# Mutating a nanobody against a stress-response A/B barrel protein

The target is a stress-response A/B barrel domain-containing protein from Methylacidiphilum, possibly one domain of it.

Target sequence: MIHHICLLSSPKAASPEQIDNLMIETRLRLLKIPEVMNLRVGKSVNSNNSYFFFFSFDVDSLEKLELVKQTAYYYQFEKQVLSSLSALKTEYDFEMEPKKETD

Starting nanobody, numbered sequentially along its chain: QVQLQESGGGLVQAGESLRLSCAASGGTSNLSSMGWFRQAPGKEREFVASIVILLDATYAMDFVKGRFTISRDNSKNTLYLQMNSLKPEDTAVYYCAAFSYSPLTESDDPFDYWGQGTQVTVSS

Folding the sequences together gives this model.
């Protein structure tokens, strides 16, 4: 399982209301993508963070991550939502620890 | 169900301006974004500009940046496209489109609703 983390920075300050609505917008758009699991969204709690917002999710593999990025929903999220805020995305991918066995 | 109706197209001279309107009706409370696309004869439909309603934030493609301005009147559920400094290359049918929230719904279409289109013709 791969954990995909996206940190957002912007040269232009988004309003607190825009950031709150971005949390809603991100969930409503990315939850339409079947391969996206365990979606999390969050906003910065202090003014010293280089990033104002993040979202993260799990995918089964790097191949599945490419399928997510190729969906119309993900492409539209980047081109419409992130671009409208002049947001720059910094991405990290991590292999998660193995699932706990349940028999 | 959302219905979209474009208006304001026509024939203009190069360098002139037009304003397109798109009236949205029906179940508009669930709309996430609205946008404009265009299609010239024999070409693929191309994205022009959009607004994300909750963010009150807009994006326009570079080929129209500085010339076209997208805006929305919330009280009338009307989307506008102000087109300035028109060129013959802007000649196309212009379509209004809308994207609605749809939790856990499968869709390959990036926009759920489309208008019928309005013709814009720019003569040299």
């Amino acid at each position: 399982m791969i954990h995909h983390i996206c940190l957002l920075s912007s040269p232009k300050a988004a309003s607190p209301e825009q950031i709150d609505n971005l949390m809603i917008e991100t969930r409503l758009r990315l939850l339409k993508i079947p391969e996206v699991m365990n979606l999390r969204v969050g906003k910065s709690v202090n003014s010293n963070n280089s990033y104002f917002f993040f979202f993260s999710f799990d995918v089964d593999s790097l191949e599945k991550l490419e399928l997510v990025k190729q969906t119309a929903y993900y492409y539209q999220f980047e081109k419409q939502v992130l671009s409208s805020l002049s947001a720059l995305k910094t991405e990290y991918d991590f292999e998660m620890e193995p699932k706990k066995e349940t028999d | 169900q959302v219905q979209l109706q474009e208006s304001g197209g026509g024939l203009v001279q190069a360098g002139e301006s037009l304003r397109l309107s798109c009236a949205a009706s029906g179940g508009t409370s669930n709309l996430s974004s609205m946008g404009w696309f265009r299609q010239a004869p024999g070409k693929e439909r191309e994205f022009v500009a959009s607004i994300v309603i909750l963010l009150d934030a807009t994006y326009a493609m570079d080929f129209v940046k500085g010339r076209f301005t997208i805006s929305r009147d919330n009280s009338k559920n009307t989307l506008y496209l102000q087109m300035n400094s028109l060129k013959p290359e802007d000649t196309a049918v212009y379509y209004c489109a809308a994207f609605s929230y749809s939790p856990l719904t499968e869709s390959d279409d990036p926009f759920d609703y489309w208008g019928q289109g309005t013709q814009v013709t720019v003569s040299s």

All structures and binding outcomes here come from computation, not from experiment.

## Across the CDR loops

What happens when the nanobody's CDR3 takes F99R and Y101F together? The starting design has no reliable placement on the target, so neither original residue has known partners. The pair is predicted to diminish binding, and the placement stays uncertain. One mutation adds a positive charge and the other removes a hydroxyl, but their effects cannot be separated.

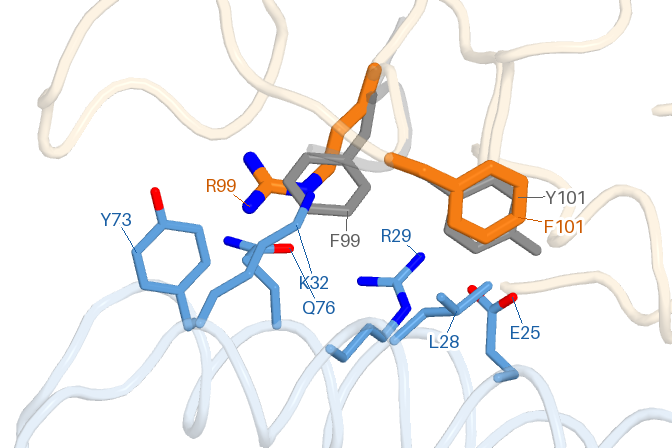
F99R and Y101F with target E25, L28, R29, K32, Y73 and Q76; in close-ups, old side chains are gray, new ones orange and target residues blue. Each close-up shows one of several predicted models, with close polar atoms joined by dashes; some don't hold up in repeat predictions, and the text doesn't count them.

How does the starting design respond to L55H in CDR2 with S102N in CDR3? Again, the old residues have no dependable contacts. This variant is expected to be a weaker binder. Histidine replaces a nonpolar side chain with a polar ring and asparagine is larger than serine, but with no settled pose, neither can be singled out.

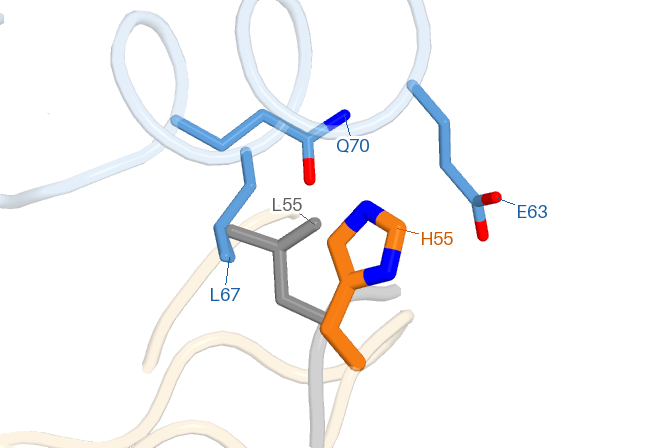
L55H with target E63, L67 and Q70, the old binder laid onto the new pose.

What does S32K do in CDR1, where the serine's partners are unknown? The model predicts that it destabilizes the complex. Lysine brings length and positive charge, but no trustworthy contacts emerge to explain the loss.

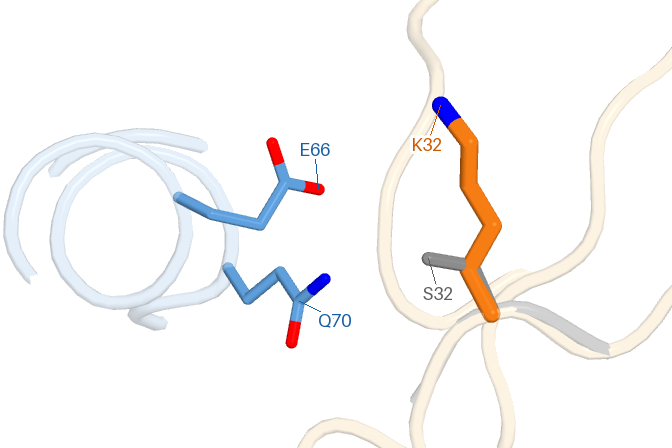
S32K with target E66 and Q70, the old binder laid onto the new pose.

## CDR2 and CDR3

What follows from L54G, which removes a CDR2 side chain with no established contacts? A weaker binder is expected, still without a clear pose. Glycine offers no side chain for packing and loosens the backbone, and either could be costly.

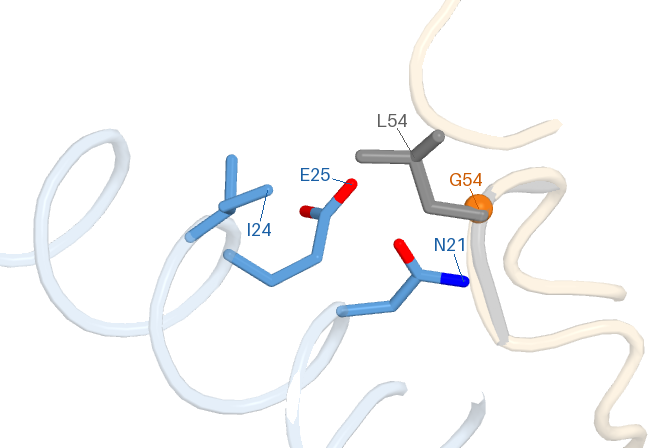
L54G with target N21, I24 and E25.

How does F111L fare in CDR3? What the phenylalanine touches on the target is uncertain. Exchanging it for leucine is predicted to diminish binding. No reliable pose appears, though the ring may fill space or support the loop in a way leucine cannot.

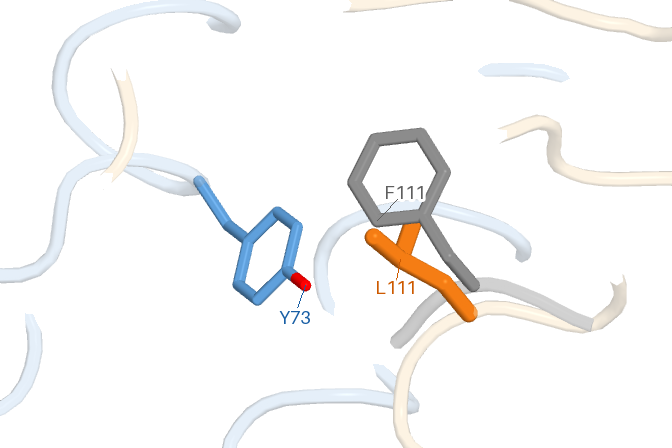
F111L with target Y73, the old binder laid onto the new pose.

What about L55M, at a CDR2 leucine whose partners are unresolved? The complex is predicted to be destabilized, and its geometry remains unclear. Methionine is also nonpolar, but unbranched and more flexible, which suggests that this position depends on shape too.

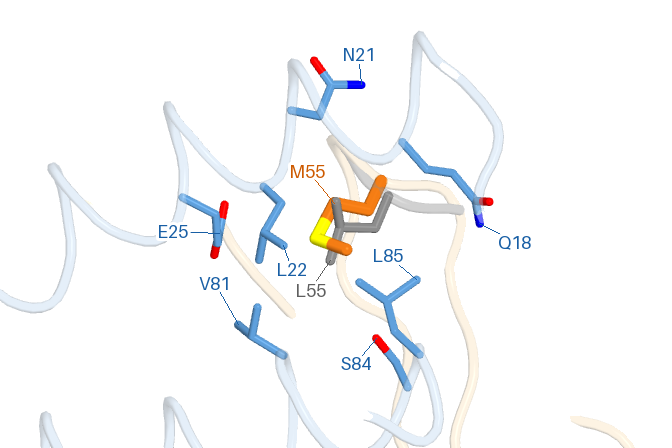
L55M with target Q18, N21, L22, E25, V81, S84 and L85.

What is the effect of S50D at the start of CDR2? The serine has no contacts that can be trusted. The aspartate variant is expected to be a weaker binder. Its placement is also doubtful, but a charge would be costly here if it were shielded from water.

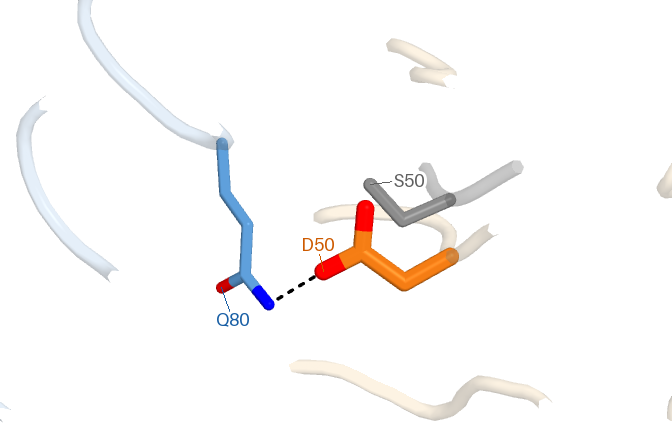
S50D with target Q80.

How do L54S in CDR2 and Y101Q in CDR3 act together? Neither old side chain has an assigned partner. The combination is predicted to diminish binding and leaves the pose unresolved. Both mutations give up packing surface for a smaller polar group, so either could be responsible.

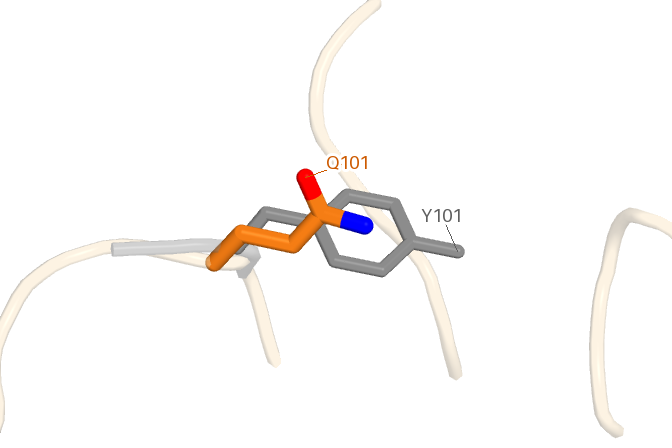
Y101Q, the old binder laid onto the new pose, with no target residue close enough to be drawn.

What comes of pairing S50E in CDR2 with P110G in CDR3, both at positions without dependable contacts? The prediction is a destabilized complex with no clear arrangement. A second acid at position 50 echoes S50D, but replacing rigid proline with flexible glycine could also account for the result.

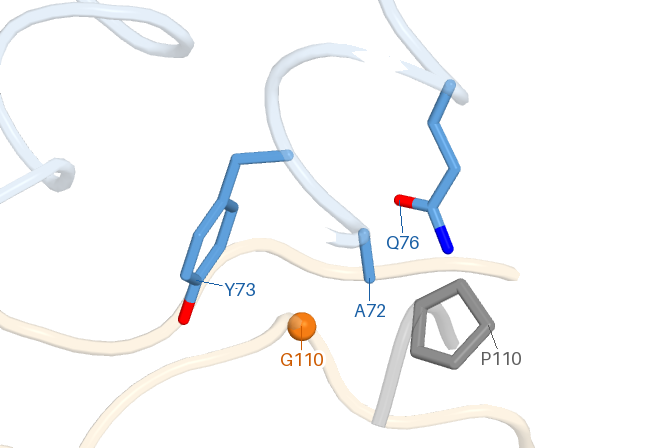
P110G with target A72, Y73 and Q76.

And S50G, which strips that same serine of its side chain? With its partners still unknown, predicted binding comes out about the same. The pose remains uncertain and the mutation is not kept. In this design, position 50 seems to tolerate losing a hydroxyl more readily than gaining an acid.

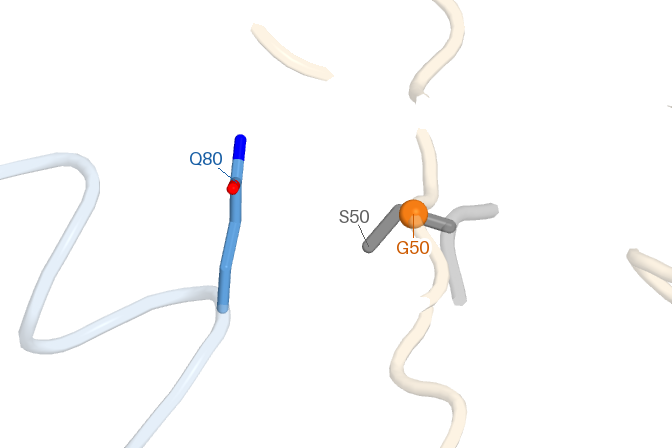
S50G with target Q80.

What does L55E do in CDR2? The leucine's contacts remain undefined, and glutamate in its place is expected to make a weaker binder. No firm pose explains this, although the trend fits a preference for leucine's nonpolar shape. The starting sequence is still the best design so far.

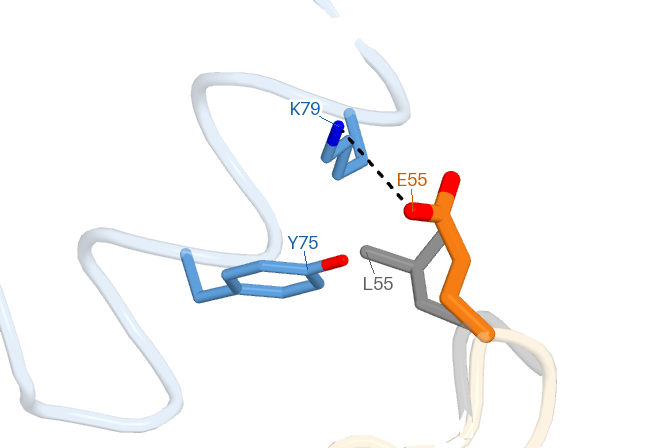
L55E with target Y75 and K79, the old binder laid onto the new pose.

## CDR1 and CDR2

What happens with S33D in CDR1, where the serine has no established partner? This mutation is predicted to boost binding, and the nanobody now takes a well-defined position. Its D33 forms a salt bridge with target R29 and rests against target Q80. The charge pair probably anchors one orientation on the target's helices. S33D is carried forward.

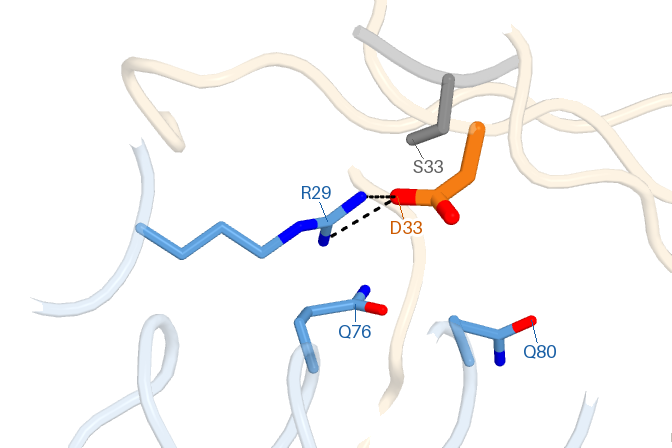
S33D with target R29, Q76 and Q80.

How does this new best design respond to L55T in CDR2? Here L55 makes a backbone hydrogen bond to target Q18 and nestles against target N21, L22 and L85. The variant is expected to be a far weaker binder, and the defined pose is lost. Threonine is shorter and more polar, so it likely cannot cover the two target leucines.

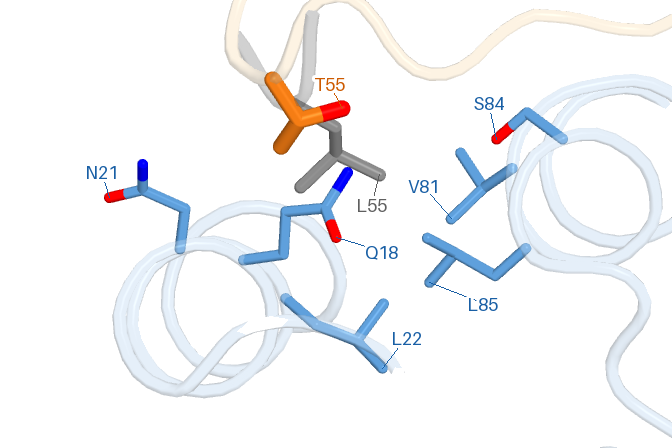
L55T with target Q18, N21, L22, V81, S84 and L85, the variant laid onto the earlier design's pose.

What about L55V, made from the same design, with the same leucine contacts at stake? It is predicted to destabilize the complex greatly, and the pose again becomes unreliable. Valine is nonpolar, so threonine's hydroxyl is unlikely to be the whole problem. Both are short and branch next to the backbone. Taken with histidine, methionine and glutamate, they suggest that the site needs leucine's particular reach and shape, and L55 stays.

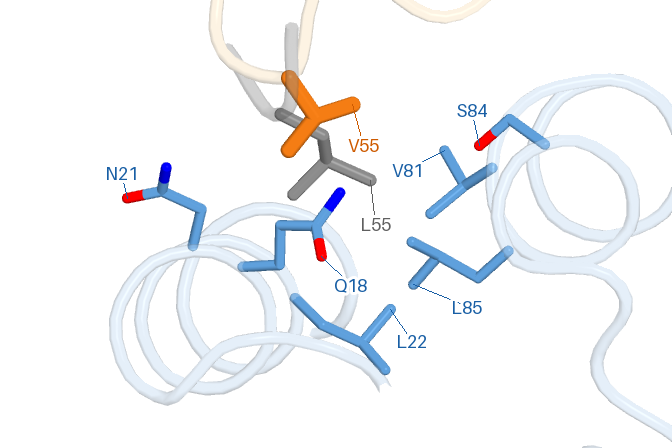
L55V with target Q18, N21, L22, V81, S84 and L85.

## Around target residues 70 to 85

What does Y59R do to the best design so far? In CDR2, Y59 lies against target S83 and S84. Arginine is predicted to stabilize the complex. It hydrogen-bonds to target Q80 and to the backbone of target K79, while leaning on K79 and S83. This polar stretch of helix seems to reward hydrogen bonds over an aromatic ring's packing alone. Y59R is kept.

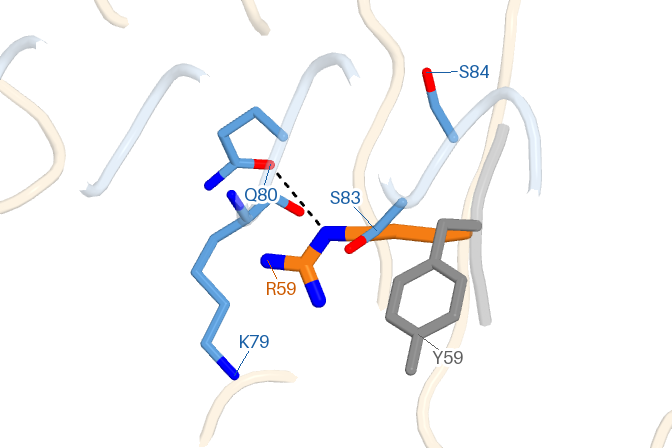
Y59R with target K79, Q80, S83 and S84.

What results from adding A57T in CDR2 and F99Q in CDR3? Beforehand, A57 touches target S84 and F99 touches target Q76. The double mutant is expected to be a stronger binder. T57 hydrogen-bonds to target S84 and contacts both S84 and L85, while Q99 hydrogen-bonds to target Q76 and Q80.

Nearby, the nanobody's R59 gains packing with target Q80, its E106 meets target Y73, and its S107 makes a backbone hydrogen bond to target Q76. Target Q80 loses its packing with the nanobody's D33 and V52 and its hydrogen bond with S50. Both mutations give a polar target residue a polar partner, which may explain the gain, but neither is tested alone. Both are carried forward.

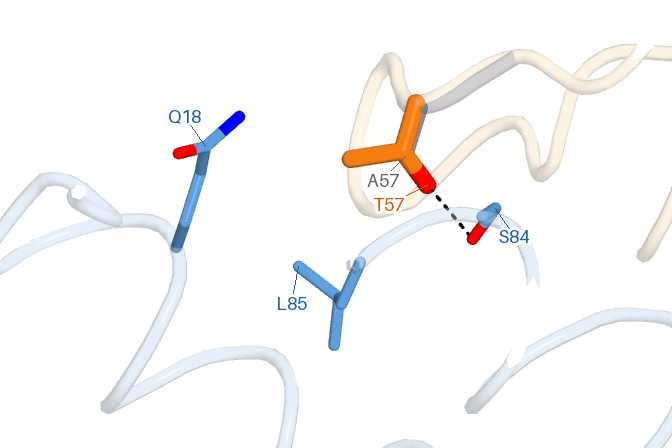
A57T with target Q18, S84 and L85.

How does R59N fare in CDR2? At this point, R59 hydrogen-bonds to the backbone of target K79 and lies against K79 and Q80. The mutation is predicted to boost binding. N59 hydrogen-bonds to target S83 and to the backbones of Q80 and S84, and it fits against both serines.

The nanobody's D33, S50 and V52 regain their contacts with target Q80. In exchange, its Q99 loses the bond to Q80, S107 loses the bond to target Q76, and D108 leaves target Y75. A compact amide may satisfy this helix while letting CDR2 settle around Q80, so arginine's charge appears unnecessary. R59N joins the best design so far.

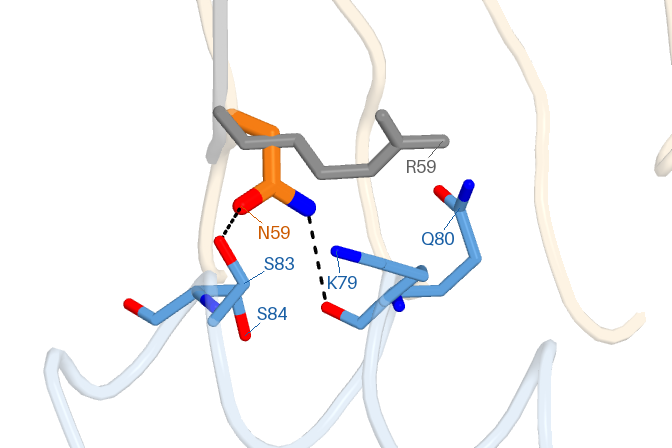
R59N with target K79, Q80, S83 and S84.

What do S107R and D109N do in CDR3? S107 only grazes target A72, and D109 only brushes target Q76. Predicted binding is essentially unchanged. R107 makes glancing contact with target Q70 and A72, and N109 stays at the fringe of Q76. The nanobody's Q99, P103 and F111 gain packing with target Q76, A72 and Q80 respectively, while its P110 loses Q76. Both mutated positions are probably too peripheral for the added positive charge to matter, and the pair is not kept.

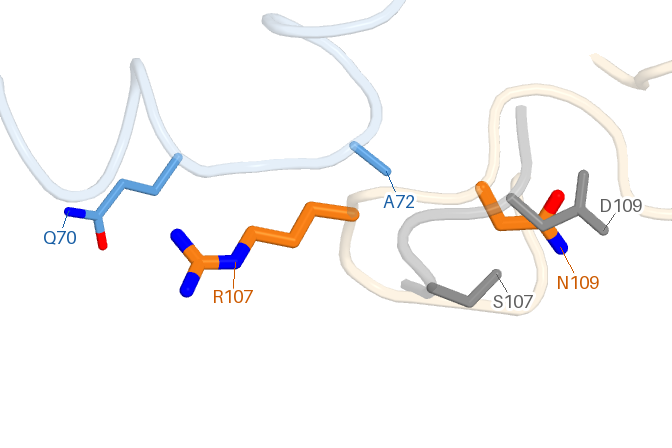
S107R and D109N with target Q70 and A72.

## The whole interface

The best design overall carries S33D, A57T, Y59N and F99Q. It is expected to be a far stronger binder than the start, and its predicted interface is well defined.

Final nanobody: QVQLQESGGGLVQAGESLRLSCAASGGTSNLSDMGWFRQAPGKEREFVASIVILLDTTNAMDFVKGRFTISRDNSKNTLYLQMNSLKPEDTAVYYCAAQSYSPLTESDDPFDYWGQGTQVTVSS

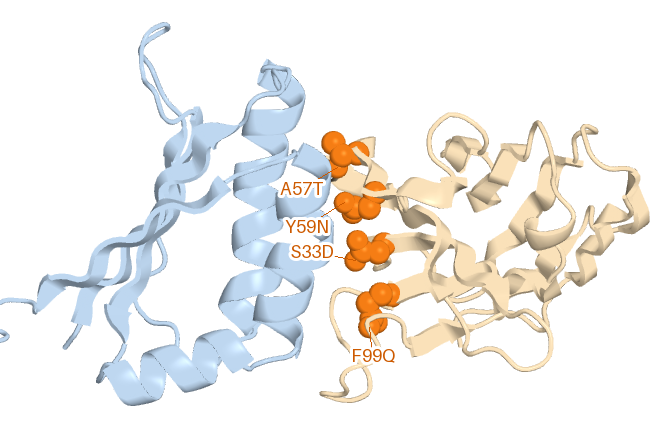
The final complex, with the target pale blue, the binder pale orange and side chains that differ from the start as orange spheres.

The predictions favor an acid at nanobody position 33, paired with target R29, and leucine at 55, against target N21, L22 and L85. The nanobody's L54 extends that packing across target N21, I24 and E25, with a backbone hydrogen bond to N21. Its Y101 hydrogen-bonds to target E25 and lies against E25, L28 and R29, although it is only ever mutated alongside another residue.

Along target Q80, S83 and S84, the predictions favor compact polar side chains. Asparagine at nanobody position 59 outperforms arginine, which outperforms tyrosine, and T57 and Q99 are favored as a pair. The nanobody's S50 and V52 flank target Q80, while its P103 and P110 rest on target Y73 and Q76.

Above all, the predictions argue against shortening the nanobody's L55. With less certainty, since those poses are unresolved, they also disfavor other replacements at 55, glycine at 54, an acid at 50, lysine at 32 and leucine at 111.